Client: My target is a bacterial thioredoxin-dependent peroxiredoxin, an enzyme that reduces peroxides.

Its sequence: MLETNTPFPDFSLPGQDGKIHTLADYAGKWLVLYFYPRDNTSGCSLEASSFAGLIKKYSAKNTEVVGISADSVASHAKFAAKLELPFTLLSDEAHTLLEKTGVWQKKKMAGNEYMGIVRSTCIVDPKGMVRAAWTKVKVDGHAEAVLEKLHELQG

My starting nanobody: QVQLVESGGGPVEAGGSLRLSCAASGRNFRDYIMAWFRQAPGKEREFLSVLIVRLNLTSIADSVKGRFTMSRDPAKITVYLQMNGLKPEDTAVYYCAARGPLPDPETGTRRMYRDWGQGTQVTVSS

Folding the sequences together gives this model.
Amino acid sequence: MLETNTPFPDFSLPGQDGKIHTLADYAGKWLVLYFYPRDNTSGCSLEASSFAGLIKKYSAKNTEVVGISADSVASHAKFAAKLELPFTLLSDEAHTLLEKTGVWQKKKMAGNEYMGIVRSTCIVDPKGMVRAAWTKVKVDGHAEAVLEKLHELQG
Amino acid sequence: QVQLVESGGGPVEAGGSLRLSCAASGRNFRDYIMAWFRQAPGKEREFLSVLIVRLNLTSIADSVKGRFTMSRDPAKITVYLQMNGLKPEDTAVYYCAARGPLPDPETGTRRMYRDWGQGTQVTVSS
């Protein structure tokens, strides 16, 4: 569950560079983790580009941005290259982190039920604690709102 | 950071083939992501292909799938773009790009690929 003042779950997931990334790799930095349904959709492309447009501001705040979906490493590499994303996309094909965080949920489309990612974001502090969380995210203005909250949390 | 030099461009007849090369120099090449892009006059830069060096894994843009193939020479720091069935609309400057592991806070702008080659012109005549 993405709740404030709780430890963010451990993970060991490949990024689009083929390397395994863990929560411990980000120790000592702030971390914005955003969960998105699928590579290459218009909403997910806009969300990724919105964070990318702010990346220098995040970096100036000792903060890494990381995207997570159930798409493959190959899909992430293609998506990130096409949009020239300056951050890591983690591949969680087995849904392990997606389930631990509670963002993997039952959804409906055209009367059909399926499992999928609810668009979500959290801020994790340098000690691995969740400090802010958003669920059912609307993309417009979101990356800016996250940056503003990060500034508030850093005091 | 790597230095990139493209070669293999030039004029070609429609239906023909070309093989572009990108010679890279730098350390820890296996941690890099390599890509090919192109830019036609008056158009935005277009992604063509990506290679995850660590995994020896490639992906190709849908627009050129079945005609273009990306590969590498494992003995050299060289990547290739094999282009078959060339059409006049493939006329463009073709660019090789590279970047190291993310994140890179010093260059964390919209430029994921810090290192770009000079480009090589491909001109497809009818």
């Amino acid at each position: 569950m993405l709740e404030t003042n709780t430890p963010f779950p451990d993970f060991s997931l490949p990024g689009q560079d083929g390397k395994i990334h863990t929560l411990a790799d980000y120790a000592g930095k702030w971390l914005v983790l955003y969960f998105y349904p699928r590579d290459n959709t218009s909403g997910c492309s806009l969300e990724a580009s919105s964070f990318a447009g702010l990346i220098k501001k995040y970096s100036a705040k000792n903060t890494e941005v990381v995207g997570i979906s159930a798409d493959s490493v190959a899909s992430h590499a293609k998506f990130a290259a096409k949009l020239e994303l300056p951050f890591t996309l983690l591949s969680d094909e087995a849904h392990t982190l997606l389930e631990k965080t509670g963002v993997w949920q039952k959804k409906k489309m055209a009367g059909n039920e399926y499992m999928g990612i609810v668009r979500s974001t959290c801020i994790v502090d340098p000690k691995g604690m969740v400090r802010a969380a958003w669920t059912k995210v609307k993309v417009d203005g979101h990356a800016e709102a996250v940056l503003e909250k990060l500034h508030e949390l850093q005091g | 950071q790597v230095q990139l030099v493209e070669s293999g461009g030039g004029p070609v007849e429609a239906g023909g083939s070309l093989r572009l090369s990108c010679a890279a120099s730098g350390r820890n090449f296996r941690d890099y992501i390599m890509a090919w892009f192109r830019q036609a006059p008056g158009k935005e830069r277009e992604f063509l292909s990506v290679l995850i060096v660590r995994l020896n894994l490639t992906s190709i843009a849908d627009s050129v799938k079945g005609r273009f193939t990306m590969s590498r020479d494992p003995a050299k720091i060289t990547v290739y773009l094999q282009m078959n069935g060339l059409k006049p609309e493939d006329t463009a400057v073709y660019y090789c790009a590279a970047r190291g592991p993310l994140p890179d806070p010093e260059t964390g702008t919209r430029r994921m690929y810090r290192d770009w080659g000079q480009g090589t012109q491909v001109t497809v005549s009818s």

Where does the nanobody sit?

Consultant: Against the target helix spanning Val73 to Lys82, the loop after it, and the stretch from Gln16 to Lys19. Numbering is sequential along each chain, not by an antibody scheme. Structures and binding changes alike come from a model's assessment of each variant's interface, not from measurement.

Client: What does R54Y do in CDR2?

Consultant: Computed binding goes down sharply. The binder's Arg54 rests against target Gly18 and Lys19, and with tyrosine there is no reliable placement of the nanobody. Removing a positive charge beside Lys19 sounds helpful, but arginine's flexible chain may fit here better than a ring. The start remains the working design.

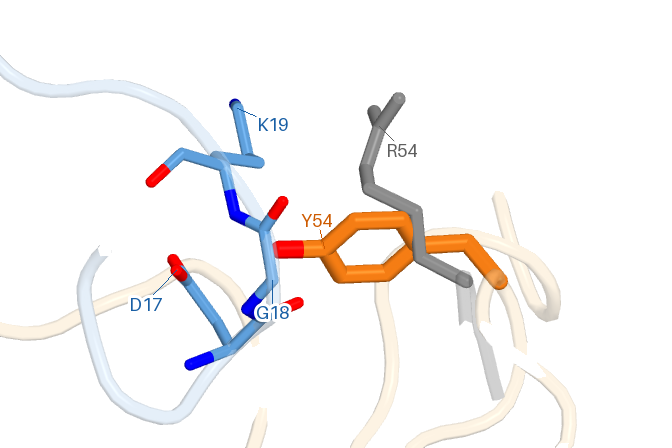
R54Y overlaid on the earlier pose, with the old side chain gray, the new one orange, and target Asp17, Gly18 and Lys19 blue. Each close-up shows one of several predicted models, with close polar atoms joined by dashes; the description keeps to bonds found in a majority of the models.

Client: And I33F, L57H and L102A, one in each CDR?

Consultant: They send computed binding far down. Originally Ile33 touches target Gln16 and Asp17, Leu57 meets Ala74, and Leu102 only grazes the surface. The variant's pose is uncertain, and no single mutation can be blamed.

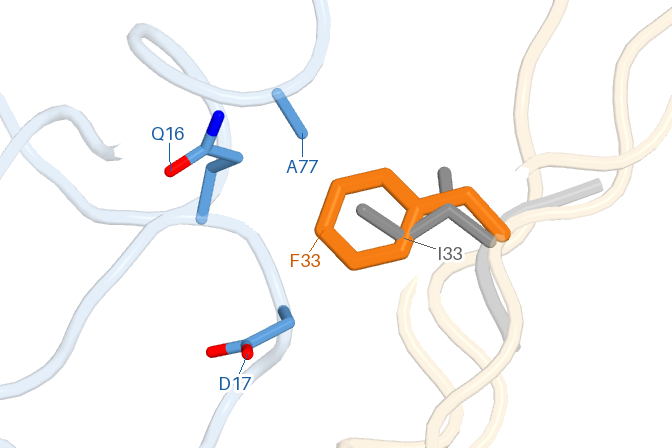
I33F on the earlier pose, near target Gln16, Asp17 and Ala77.

Client: What about T109D alone, in CDR3?

Consultant: Computed binding drops a long way. Thr109 has no lasting target contact, yet aspartate leaves the complex without a dependable pose. The added negative charge may be unwelcome, though the contacts don't explain the loss.

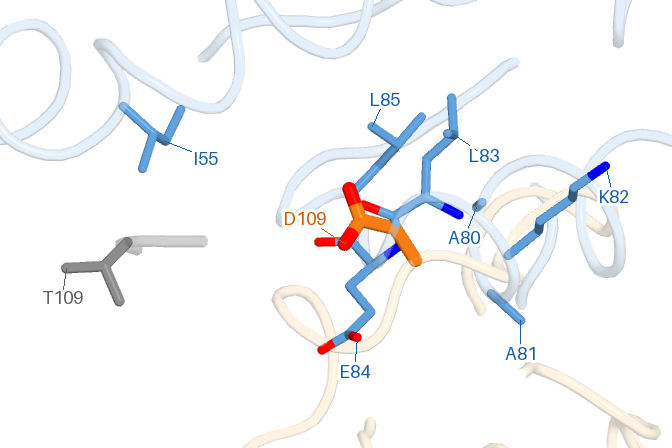
T109D on the earlier pose, with target Ile55 and Ala80 through Leu85.

Client: How do D31E, V50S and G108I fare?

Consultant: The step brings a large fall in computed binding. In CDR2, Val50 covers target Ala77 and Ala81, whereas Asp31 in CDR1 just brushes Lys19 and Gly108 in CDR3 holds nothing steadily. Serine may suit those nonpolar alanines poorly, but the variant has no trustworthy pose to show it.

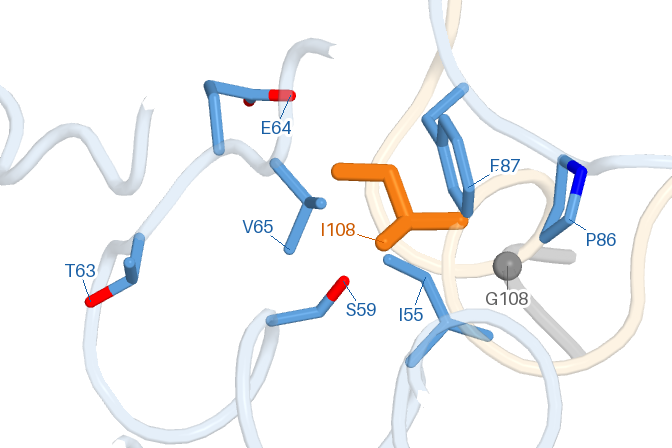
G108I on the earlier pose, near target Ser59, Glu64 and Pro86.

Client: Suppose the binder's CDR2 takes S59W?

Consultant: Computed binding goes down steeply. This serine lies against target Lys78, and with tryptophan the docking becomes unclear. I infer that there is little room beside the helix for a broad, rigid ring.

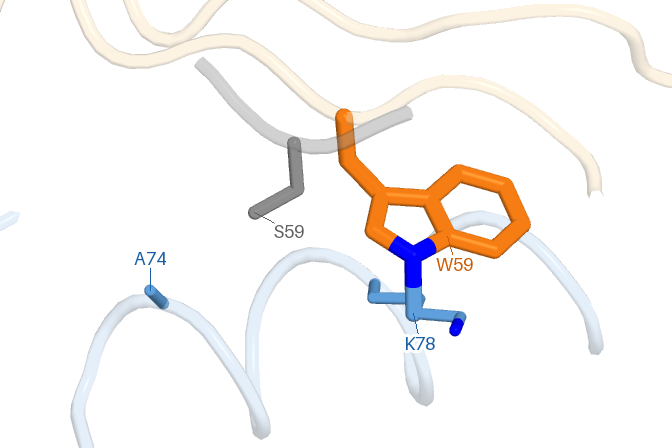
S59W beside target Ala74 and Lys78.

Client: What happens with P103G in CDR3?

Consultant: Computed binding ends up much lower. Pro103 skims target Glu64, while glycine makes no stable contact. The neighboring Leu102 actually gains packing against target Gln16 and Asp17 and a backbone hydrogen bond to Asp17, so contacts don't account for the drop. Proline's stiffness may help shape the loop.

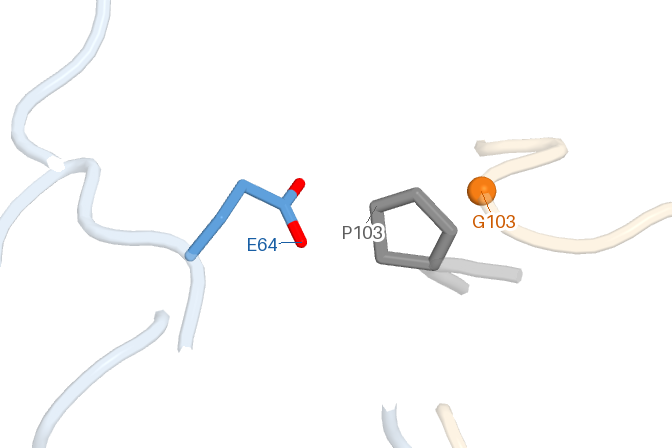
P103G with target Glu64.

Client: And D31N, I52W and L55R together?

Consultant: Down goes computed binding, by a wide margin. Asp31 hardly reaches the target, but in CDR2, Ile52 nestles among target Asp17, Val73 and Ala77, and Leu55 lies on Gly18. The variant cannot be placed reliably. Tryptophan could crowd the site, or arginine could repel target Lys19.

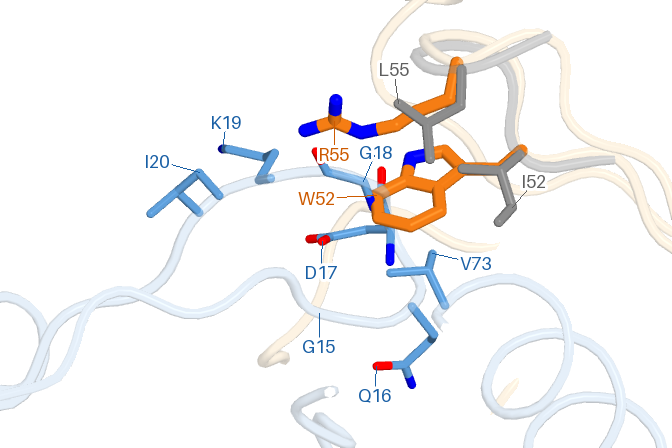
I52W and L55R on the earlier pose, with target Gly15 through Ile20 and Val73.

Client: What about I52H with G108L and R110L?

Consultant: Computed binding falls heavily here too. Neither Gly108 nor Arg110 in CDR3 has a steady partner, so losing Ile52's nonpolar packing is a plausible cause, though it isn't isolated and the new pose is uncertain. The working design is still the start.

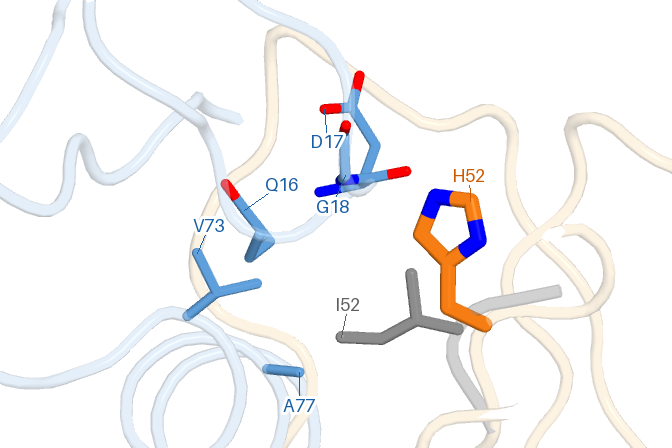
I52H on the earlier pose, near target Asp17, Val73 and Ala77.

Client: How about P101I, T109V and Y113K, all in CDR3?

Consultant: Computed binding goes up, and this becomes the working design. The pose shifts. Val109 packs against target Ser59, Asn62 and Glu64, and Ile101 grazes Asp17, His21 and Thr88, where neither predecessor holds a contact. Lys113 gives up tyrosine's contact with target Ala81.

Elsewhere, the binder's Arg99 gains a hydrogen bond to the backbone of target Ala80, its Met112 trades Glu84 for Gln16, and its Asp62 loses a salt bridge to Lys78. Valine's new patch may contribute, but the three mutations share the credit.

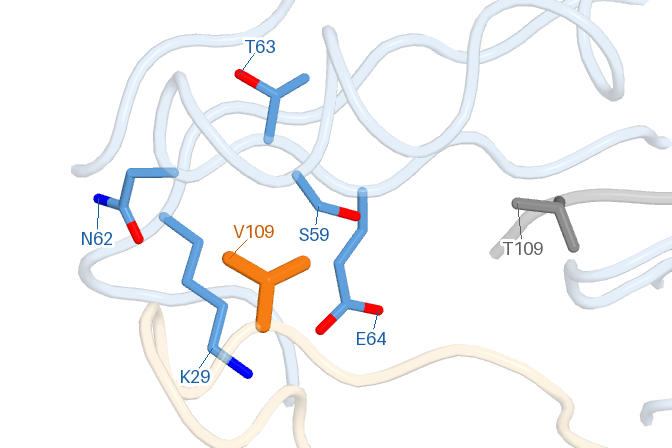
T109V with the old binder laid onto the new pose, near target Ser59, Asn62 and Glu64.

Client: What does L102E do in that loop?

Consultant: It raises computed binding and is carried forward. In this pose, neither leucine nor glutamate keeps hold of the target. The binder's Thr107 gains a hydrogen bond to target Ser59 and Met112 reaches Phe87, while Arg99 loses its bond to Ala80. The benefit looks indirect, perhaps because a charged side chain favors water and lets the loop settle differently.

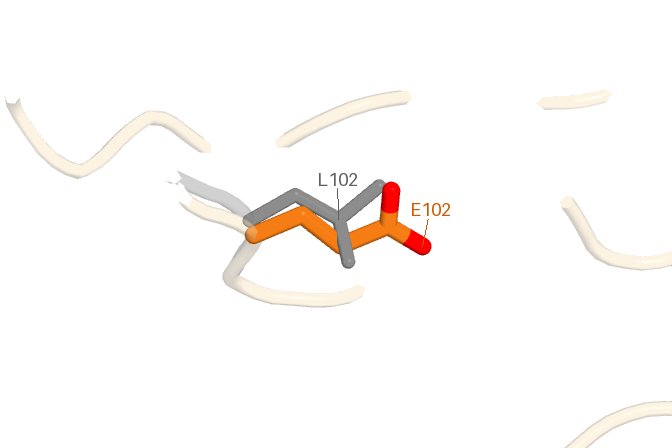
L102E, with no target residue close enough to draw.

Client: And R99L, I101Y and V109T?

Consultant: Computed binding stays about level, so the working design stands. Leu99 touches target Ala81 in place of arginine's hydrogen bond to the Leu85 backbone. Tyr101 hydrogen-bonds to target Thr88, and Thr109 to Ser59 while staying on valine's patch. The binder's Asp31, however, loses a salt bridge to Lys19. Gains and losses may cancel.

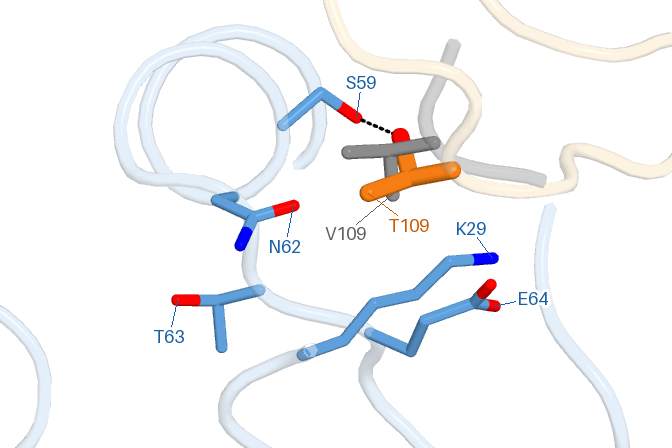
V109T among target Lys29, Ser59, Asn62, Thr63 and Glu64.

Client: What comes of I101V, D104E and T107S?

Consultant: These conservative mutations take computed binding down. Ser107 lacks threonine's hydrogen bond and packing with target Ser59 and merely brushes Asn62. Glu104 loses aspartate's faint touch on that same serine, and Val101 grazes only Asp17. New backbone hydrogen bonds to target Lys29 and Glu64 apparently don't compensate. I suspect position 107, though it isn't changed alone.

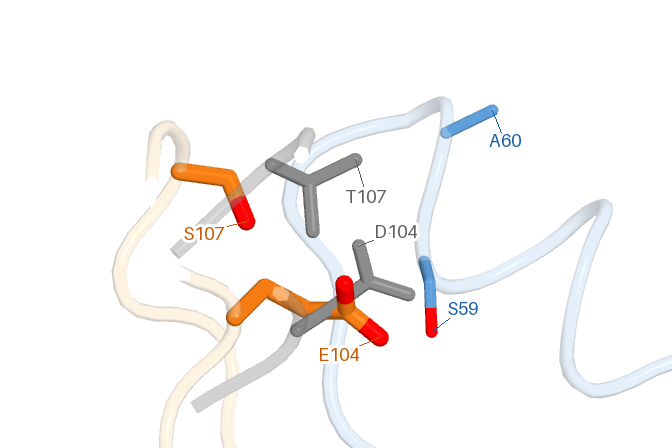
T107S and D104E near target Ser59 and Ala60.

Client: How does the design respond to D31W, L57F and R111A?

Consultant: With a large drop in computed binding. In the working design, Asp31 forms a salt bridge with target Lys19, Leu57 sits on Ala74, and Arg111 skims Pro86. The variant has no convincing pose. The missing charge pair or the added aromatic bulk could be responsible.

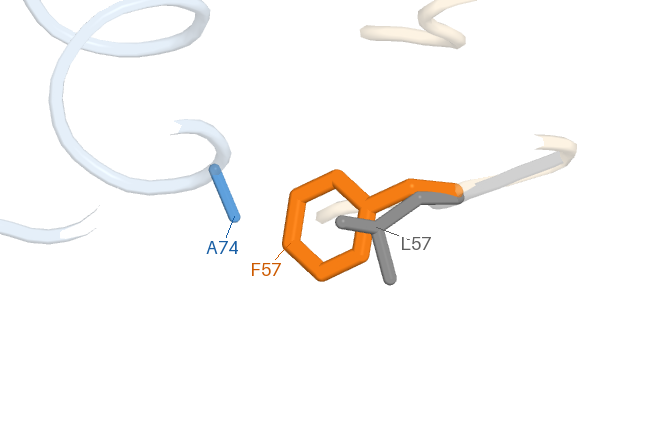
L57F on the earlier pose, beside target Ala74.

Client: What about R30N in CDR1, with R99S and G100R in CDR3?

Consultant: Computed binding rises, and all three join the working design. None of the new side chains holds the target steadily, and of the old ones only Arg99 does, through the Leu85 backbone. The binder's Arg114 now packs against target Ala81 and hydrogen-bonds to its backbone, giving up a salt bridge with Glu84, while Asp31 loses its packing on target Lys19. A rearranged CDR3 may be the reason, but the contacts don't settle it.

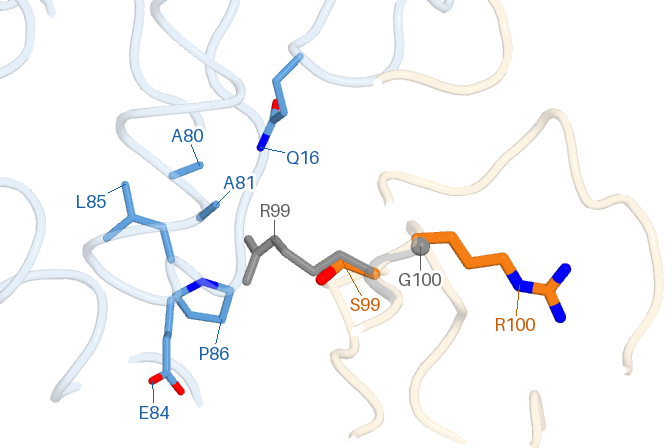
R99S and G100R with target Gln16, Ala81, Glu84 and Leu85.

Client: And L55I, L57I and R111Y?

Consultant: Computed binding is essentially unchanged, and they aren't kept. The isoleucines touch target Gly18 and Ala74 more lightly than the leucines do, and Tyr111 skims Pro86 just as arginine does. This edge of CDR2 seems to tolerate nonpolar side chains of similar size.

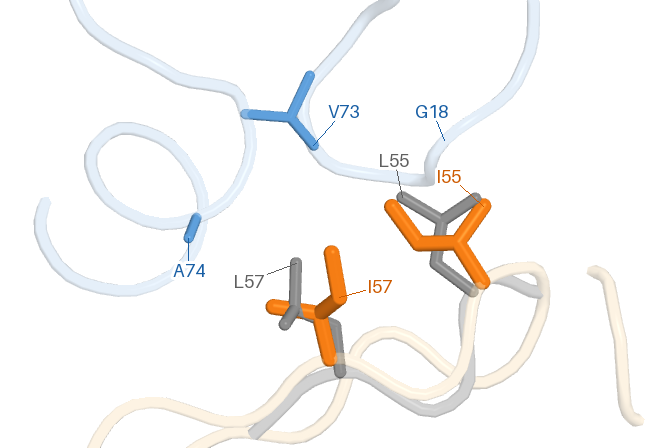
L55I and L57I near target Gly18, Val73 and Ala74.

Client: What do I33S, S59R and V109D give?

Consultant: Lower computed binding. Ser33 retains little of isoleucine's packing on target Gln16 and Asp17, although the binder's Arg59 reaches Ala74 as well as Lys78. Asp109 gains a salt bridge to target Lys29 and a hydrogen bond to target Ser59, but sits near the negative Glu64, and Thr107 loses its own bond to that serine. Repulsion and thinner packing may outweigh the new contacts.

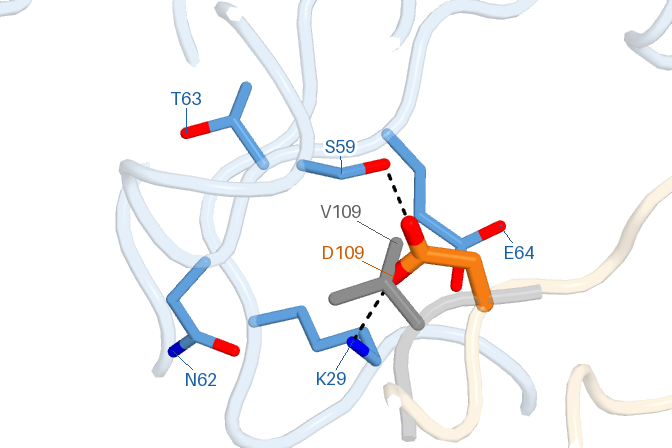
V109D among target Lys29, Ser59, Asn62 and Glu64.

Client: And R54P, L57F and V109I?

Consultant: Computed binding goes down. Proline gives up Arg54's hydrogen bond to the backbone of target Asp17 and its packing on Gly18 and Lys19. Phe57 still meets target Ala74, and Ile109 adds Lys29 to valine's contacts, but Thr107 again loses its hydrogen bond. Losing Arg54 is a likely contributor, given R54Y.

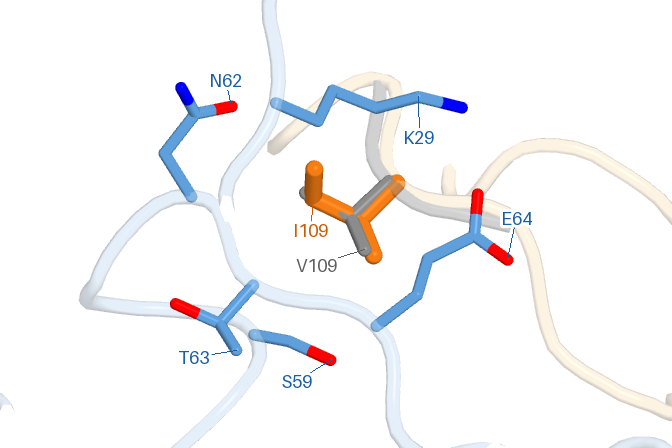
V109I beside target Lys29, Ser59, Asn62 and Glu64.

Client: Which design comes out best overall?

Consultant: The one carrying R30N, R99S, G100R, P101I, L102E, T109V and Y113K. Its computed binding is far above the start's, and its interface is confidently predicted.

Its sequence: QVQLVESGGGPVEAGGSLRLSCAASGRNFNDYIMAWFRQAPGKEREFLSVLIVRLNLTSIADSVKGRFTMSRDPAKITVYLQMNGLKPEDTAVYYCAASRIEPDPETGVRRMKRDWGQGTQVTVSS

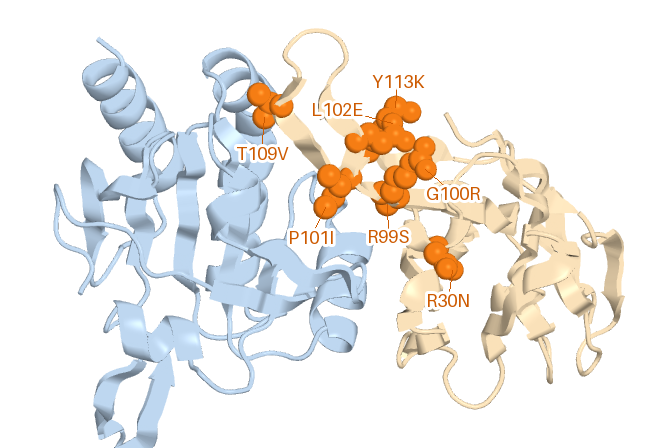
The final complex, with the target pale blue, the binder pale orange, and side chains that differ from the start as orange spheres.

Client: So what does this target want from a binder?

Consultant: The predictions favor moderately sized nonpolar side chains at binder positions 33, 50, 52, 55 and 57, covering the target's Gln16 to Gly18 stretch and its alanine-rich helix face. Framework Phe47 and the binder's small Ser59 also lie on that helix, and Arg54 is worth keeping for its packing and its bond to the target backbone.

In CDR3, they favor Thr107 hydrogen-bonding to target Ser59, with a compact, uncharged residue such as valine or threonine at 109. Arg110 pairs with target Glu64, Met112 packs and bonds backbone to backbone with Pro86, and Arg114 holds Ala81. Positions without contacts matter too, as Glu102 shows.

They disfavor tyrosine at 54, tryptophan at 59, glycine at 103 and aspartate at 109, each shown alone in the starting design. Less certainly, because other mutations come with them, they argue against aromatic rings at 33, 52 and 57 and serine at 33, 50 and 107.